A Nanobody Against an AraC Family Transcriptional Regulator, Swap by Swap

The target is an AraC family transcriptional regulator from Bacillaceae, possibly a single domain of it. Proteins of this family control gene expression in bacteria. Both the structures and the effects described here are computed, by modelling each complex and judging its interface; none is measured.

Target sequence: MKLLIQEAANKSLPALKLVGFRVLCRSGEEYVEEIPKAVDQLFVQKSEIPHVVTSNGYYGVFMVDACHPDVDGYWVCMEVGEFGELPEGMEELTIPEQTYATITYQGPHTYIMKAYRELHDWISKKGCERLLNTWHLEKYSAFPSSDKHLDVELYDTIRRGVIDGK

The binder is a nanobody of 118 residues, numbered sequentially along the chain rather than by an antibody scheme.

Starting design: QVQLVESGGGLVQAGGSLRLSCAASRSILSEYSIGWYRQAPGKQRELVADISTGGNTIYADSVKGRFTIARDNAKNTAYLQMNSLKPEDTAVYYCNALSRIRFTSDLWGQGTQVTVSS

The starting design sits mainly on a target helix containing Met113, Lys114, Arg117 and His120. Binder Asp50 in CDR2 forms a salt bridge with the target's Arg117, which Leu47 also packs against. CDR3 reaches further: Arg100 pairs with the target's Glu138, Ile101 packs on Gly28 and Val32, and Phe103 nestles among Tyr31, Phe62, Gly73 and Tyr74. Each variant below is compared with the incumbent, the best design so far.

The first variant is S33A, in CDR1. What does replacing a small polar side chain with a small nonpolar one do?

Prediction: the predicted effect is negative, and the incumbent stays. Serine and alanine show the same contacts, packing on the target's Met113 and a hydrogen bond from the binder's backbone to Arg117. The contacts therefore don't explain the drop; the lost hydroxyl is the only chemical difference at this position.

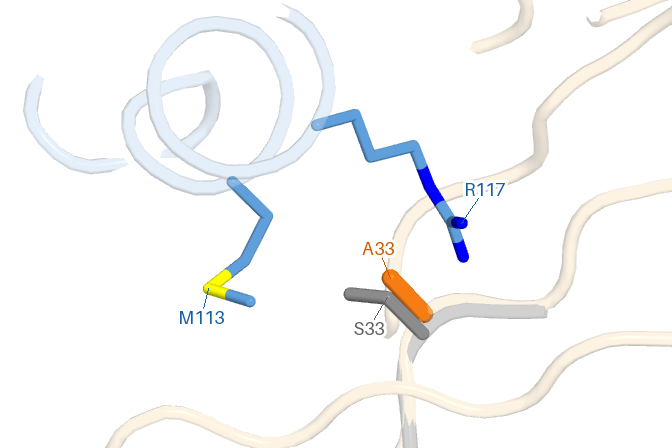
Close-up of S33A, with the old side chain gray, the new one orange, and the target's Met113 and Arg117 blue. In every panel, a dashed line is a polar contact in that particular model; some don't hold up in repeat predictions, and the text doesn't count them.

Next comes S99Y, in CDR3. How does a large aromatic ring fare in place of a small serine?

Prediction: a large negative effect is predicted, so Ser99 remains. It lies only at the edge of the target's Met113, while Tyr99 has no reliably modelled position. The added bulk may be hard to fit here, though there are no dependable new contacts to confirm it.

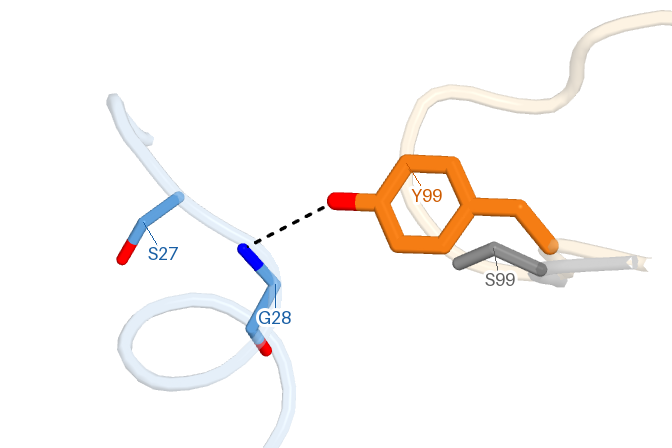
Close-up of S99Y, with the target's Ser27 and Gly28.

Now two neighboring CDR1 swaps are made together, S33T and I34G. Does the pair improve the incumbent?

Prediction: the predicted effect is negative and large; neither swap is kept. Ser33 had its packing on the target's Met113 and its backbone hydrogen bond to Arg117, while Ile34 made slight contact with Arg117. Neither replacement is placed with confidence. The swaps came together, so the loss can't be assigned to one of them.

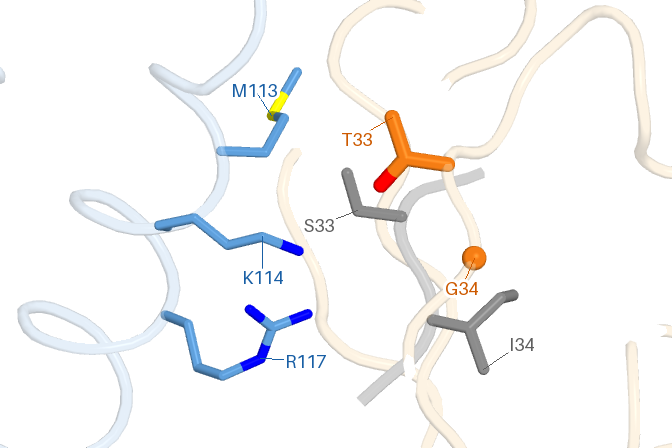
Close-up of S33T and I34G, with the target's Met113, Lys114 and Arg117.

Another pair changes CDR3: L98P and F103Y. What happens when both go in?

Prediction: negative again, and by a large margin, is the predicted effect. The incumbent keeps Leu98, which packs on the target's Met113, Arg117 and His120, and Phe103, which sits among Tyr31, Phe62, Gly73 and Tyr74 and shares a backbone hydrogen bond with Asp65. With both swaps the model settles on no trustworthy arrangement, and this variant can't say which one matters more.

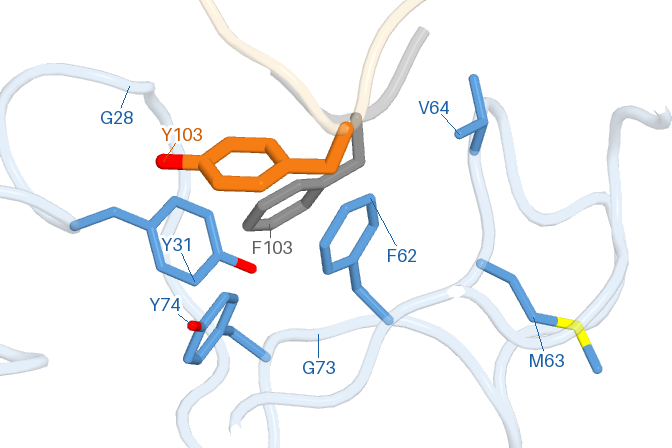
Close-up of F103Y, with the target's Gly28, Tyr31, Phe62, Met63, Val64, Gly73 and Tyr74.

The next variant joins N56S in CDR2 with I101W in CDR3. Is the combination an improvement?

Prediction: the predicted effect is positive, and both swaps carry forward in a new incumbent. Residue 56 packs on the target's Tyr111 before and after. At 101, contact grows from Gly28 and Val32 to include Tyr31, Ile35 and Tyr74. Tryptophan's broad aromatic surface probably suits this largely nonpolar patch, although the pair was never separated. The gain comes despite lost contacts elsewhere, including Tyr37's hydrogen bond to Arg117.

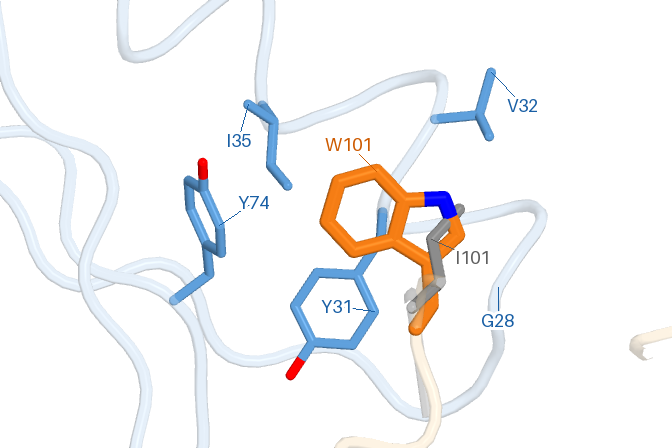
Close-up of I101W, with the target's Gly28, Tyr31, Val32, Ile35 and Tyr74.

S105Q follows, near the end of CDR3. Does a longer, uncharged polar side chain help?

Prediction: here the predicted effect is negative, and Ser105 stays. Both residues pack on the target's Leu132, so the extra length brings no new contact. Meanwhile, Trp101 loses its packing on Val32. That loss may contribute, but the contacts give no fuller explanation.

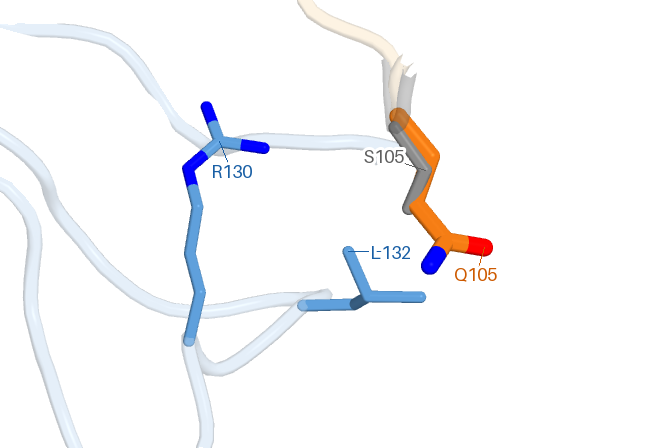
Close-up of S105Q, with the target's Arg130 and Leu132.

The same position returns as S105D, now alongside S56Y in CDR2. What does this pair do?

Prediction: a positive effect is predicted, and the incumbent now carries both Tyr56 and Asp105. Tyr56 packs on the target's Thr110 as well as Tyr111. Asp105 keeps its packing on Leu132, gains a salt bridge with Arg130 and makes a backbone hydrogen bond to Asp65. A negative charge beside Arg130 is a plausible source of benefit, but the credit belongs to the pair.

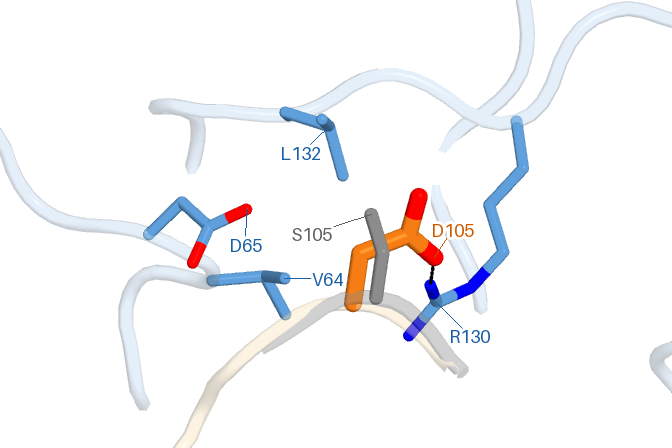
Close-up of S105D, with the target's Val64, Asp65, Arg130 and Leu132.

D50F in CDR2 is combined with F103L in CDR3. How does the incumbent respond?

Prediction: the predicted effect is strongly negative, and neither swap is kept. Asp50 had packed on the target's Arg117 and paired with its charge; phenylalanine can't form that salt bridge. Phe103 had its aromatic neighbors and the backbone hydrogen bond with Asp65. Neither new side chain has a dependable modelled position, and the two swaps can't be told apart.

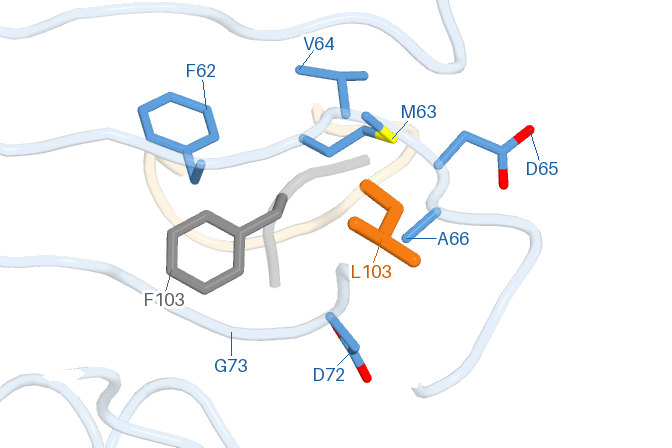
Close-up of F103L, with the target's Phe62, Met63, Val64, Asp65, Ala66, Asp72 and Gly73.

Next, Y56K replaces an aromatic residue in CDR2 with a flexible, positively charged one. Does it matter?

Prediction: the predicted effect is neutral, and the incumbent keeps Tyr56. Lysine loses the packing on the target's Thr110 but still packs on Tyr111. Keeping that shared contact may be enough here, which suggests that an aromatic ring is not essential at this position.

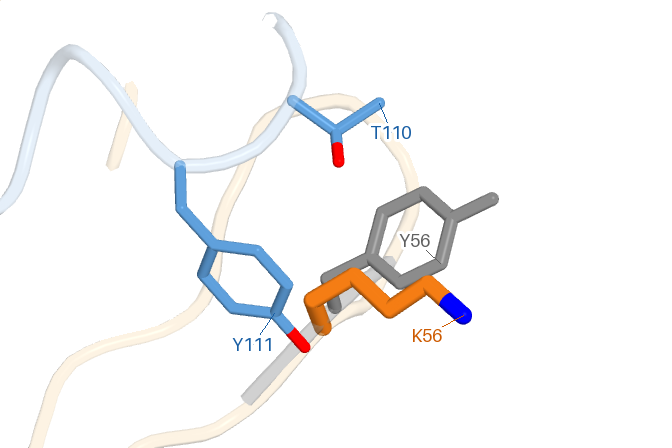
Close-up of Y56K, with the target's Thr110 and Tyr111.

The same residue is then reduced to no side chain at all: Y56G. What does that do?

Prediction: a large negative effect is predicted, and Tyr56 remains. Glycine only grazes the target's Tyr111 and Lys114. Ile58 also stops packing on Tyr111, and Phe103 on Gly73. Asp50 gains a salt bridge with Lys114, yet the overall prediction still falls. The missing side chain probably leaves too little surface against Tyr111.

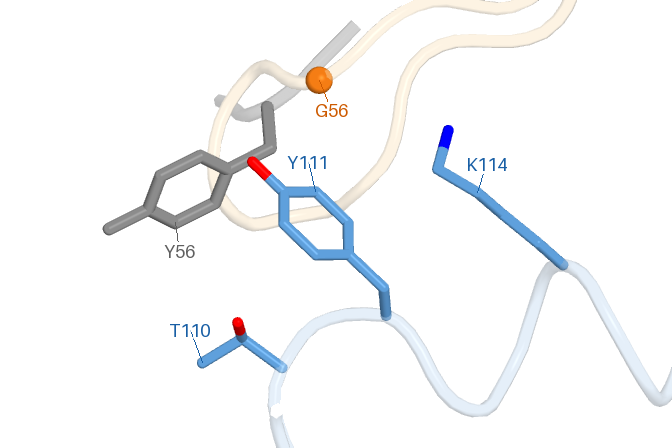
Close-up of Y56G, with the target's Thr110, Tyr111 and Lys114.

G35W in CDR1 arrives with D50Y in CDR2. Do two new aromatic residues serve the incumbent?

Prediction: negative, and large, is the predicted effect; both swaps are dropped. Trp35 does pack on the target's Met113, Lys114 and Arg117, where Gly35 had made only slight contact. But Tyr50 loses the salt bridge with Arg117, and Ser33, Leu47 and Leu98 lose contacts with that same arginine. Asp106 gains a salt bridge to it. Losing the charge at 50 may cost more than the new packing returns, though the pair leaves this open.

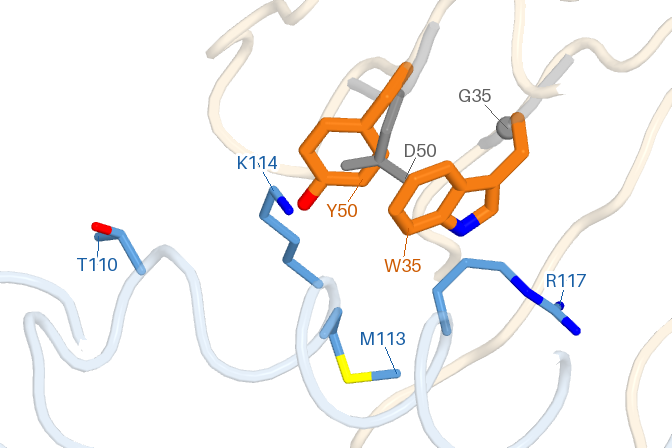
Close-up of G35W and D50Y, with the target's Thr110, Met113, Lys114 and Arg117.

F103Y now appears by itself, adding one hydroxyl to the CDR3 ring. What is its effect?

Prediction: the predicted effect is negative and large, so Phe103 stays. Tyr103 packs on the target's Phe62 and Val64 but gives up Tyr31, Gly73, Tyr74 and the backbone hydrogen bond with Asp65. Asp105 loses its backbone hydrogen bond to Asp65 too. Leu98 and Arg100 gain packing on Tyr116, without rescuing the result. The added polar group may be poorly suited to this pocket.

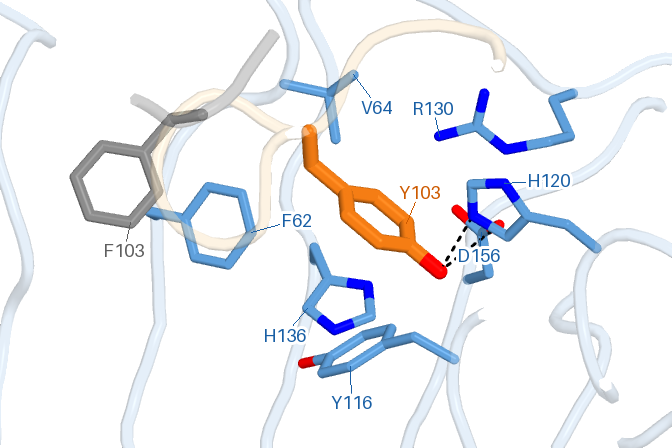
Close-up of F103Y, with the target's Phe62, Val64, Tyr116, His120, Arg130, His136 and Asp156.

Two CDR1 swaps come next, S33G and G35Y. How do they perform as a pair?

Prediction: again a large negative effect is predicted, and the incumbent is unchanged. Gly33 has no lasting contact with the target, whereas Tyr35 packs on Arg117. Around them, Leu47 loses its packing on Arg117, Asp50 its salt bridge there, and Asp105 its backbone hydrogen bond to Asp65. Asp106 gains a salt bridge with Arg117. The joint change seems to disturb the contacts around that arginine, but neither swap can be blamed alone.

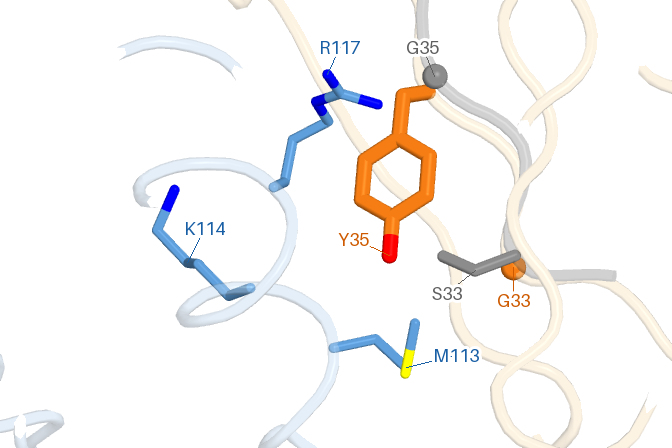
Close-up of S33G and G35Y, with the target's Met113, Lys114 and Arg117.

Y56T in CDR2 is paired with R100N in CDR3. Can smaller polar side chains do the work?

Prediction: the predicted effect is negative, by a large margin, and both original residues stay. Tyr56 had packed on the target's Thr110 and Tyr111. Arg100 had packed on Ile112 and Met113, paired with Glu138 and hydrogen-bonded to Tyr140. The replacements have no firm modelled placement. Asparagine has no charge to offer Glu138, a likely handicap, but the swaps remain unseparated.

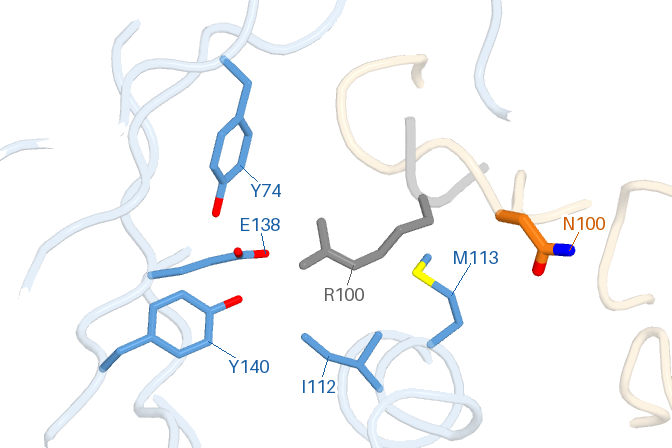
Close-up of R100N, with the target's Tyr74, Ile112, Met113, Glu138 and Tyr140.

D50E lengthens an acidic CDR2 side chain while keeping its charge. Does the extra length matter?

Prediction: the predicted effect is positive, and Glu50 joins the incumbent. It keeps the salt bridge with the target's Arg117 and packs on Lys114 instead of Arg117. Nearby, Ser33 gains a hydrogen bond to Arg117, and Tyr37 packs on it. Retained charge with a longer reach is a reasonable explanation, and this swap was made alone.

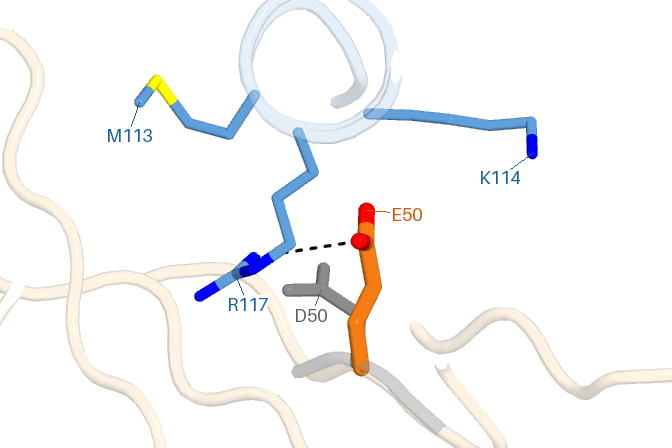
Close-up of D50E, with the target's Met113, Lys114 and Arg117.

S33Y puts a large aromatic side chain in CDR1. How does it compare with serine?

Prediction: a large negative effect is predicted, and Ser33 stays. It packs on the target's Met113 and hydrogen-bonds to Arg117 through both its backbone and its side chain. Tyr33 has no dependable modelled position, so its contacts can't be compared. Its bulk may be difficult to accommodate.

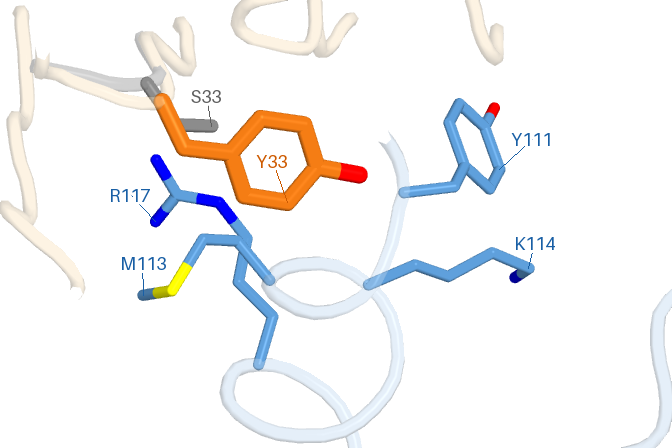
Close-up of S33Y, with the target's Tyr111, Met113, Lys114 and Arg117.

The final incumbent differs from the starting design by D50E, N56Y, I101W and S105D. Its predicted improvement over the start is large, and its interface is modelled with confidence. Whether it truly binds is unknown.

Final design: QVQLVESGGGLVQAGGSLRLSCAASRSILSEYSIGWYRQAPGKQRELVAEISTGGYTIYADSVKGRFTIARDNAKNTAYLQMNSLKPEDTAVYYCNALSRWRFTDDLWGQGTQVTVSS

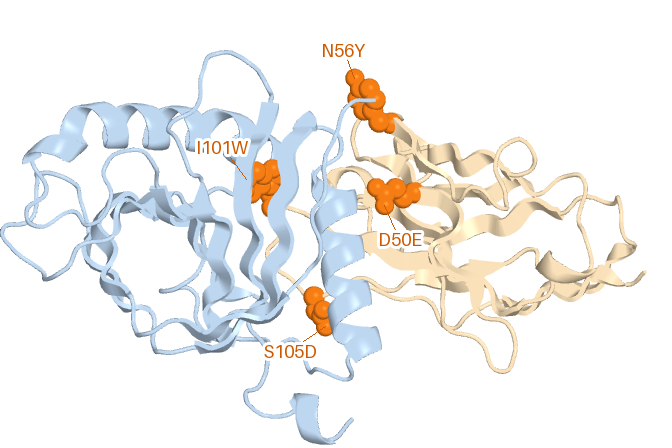
The whole final complex, with the target pale blue, the binder pale orange, and the side chains that differ from the start shown as orange spheres.

What does this target want from a binder? The predictions favor an acidic residue at 50, facing the target's Arg117, with glutamate better than aspartate. The aromatic replacements there fared badly, though always beside another swap. At 103 they favor phenylalanine: tyrosine alone is strongly disfavored, and leucine did poorly in a pair.

Tryptophan at 101 offers broad packing around the target's Tyr31 and Tyr74, and aspartate at 105 can pair with Arg130. Both belong to improved pairs, so their separate contributions are uncertain. Glutamine at 105 was unfavorable. Position 56 needs a side chain that reaches Tyr111; tyrosine and lysine are predicted to be about equal, while glycine is much worse.

Keep serine at 33, since alanine and tyrosine each lower the prediction, and at 99, where tyrosine does. Arg100 complements the target's Glu138, and Leu98 packs on the central helix, but both were changed only in pairs. Aromatic residues at 35 also came only in unfavorable pairs, so caution is sensible there. Asn96 and Asp106 make hydrogen bonds to the target's Arg117 and His120, but no swap tests them. Overall, the predictions favor matching the target's charges, filling its aromatic patch, and avoiding bulk where the binder has small residues against the helix.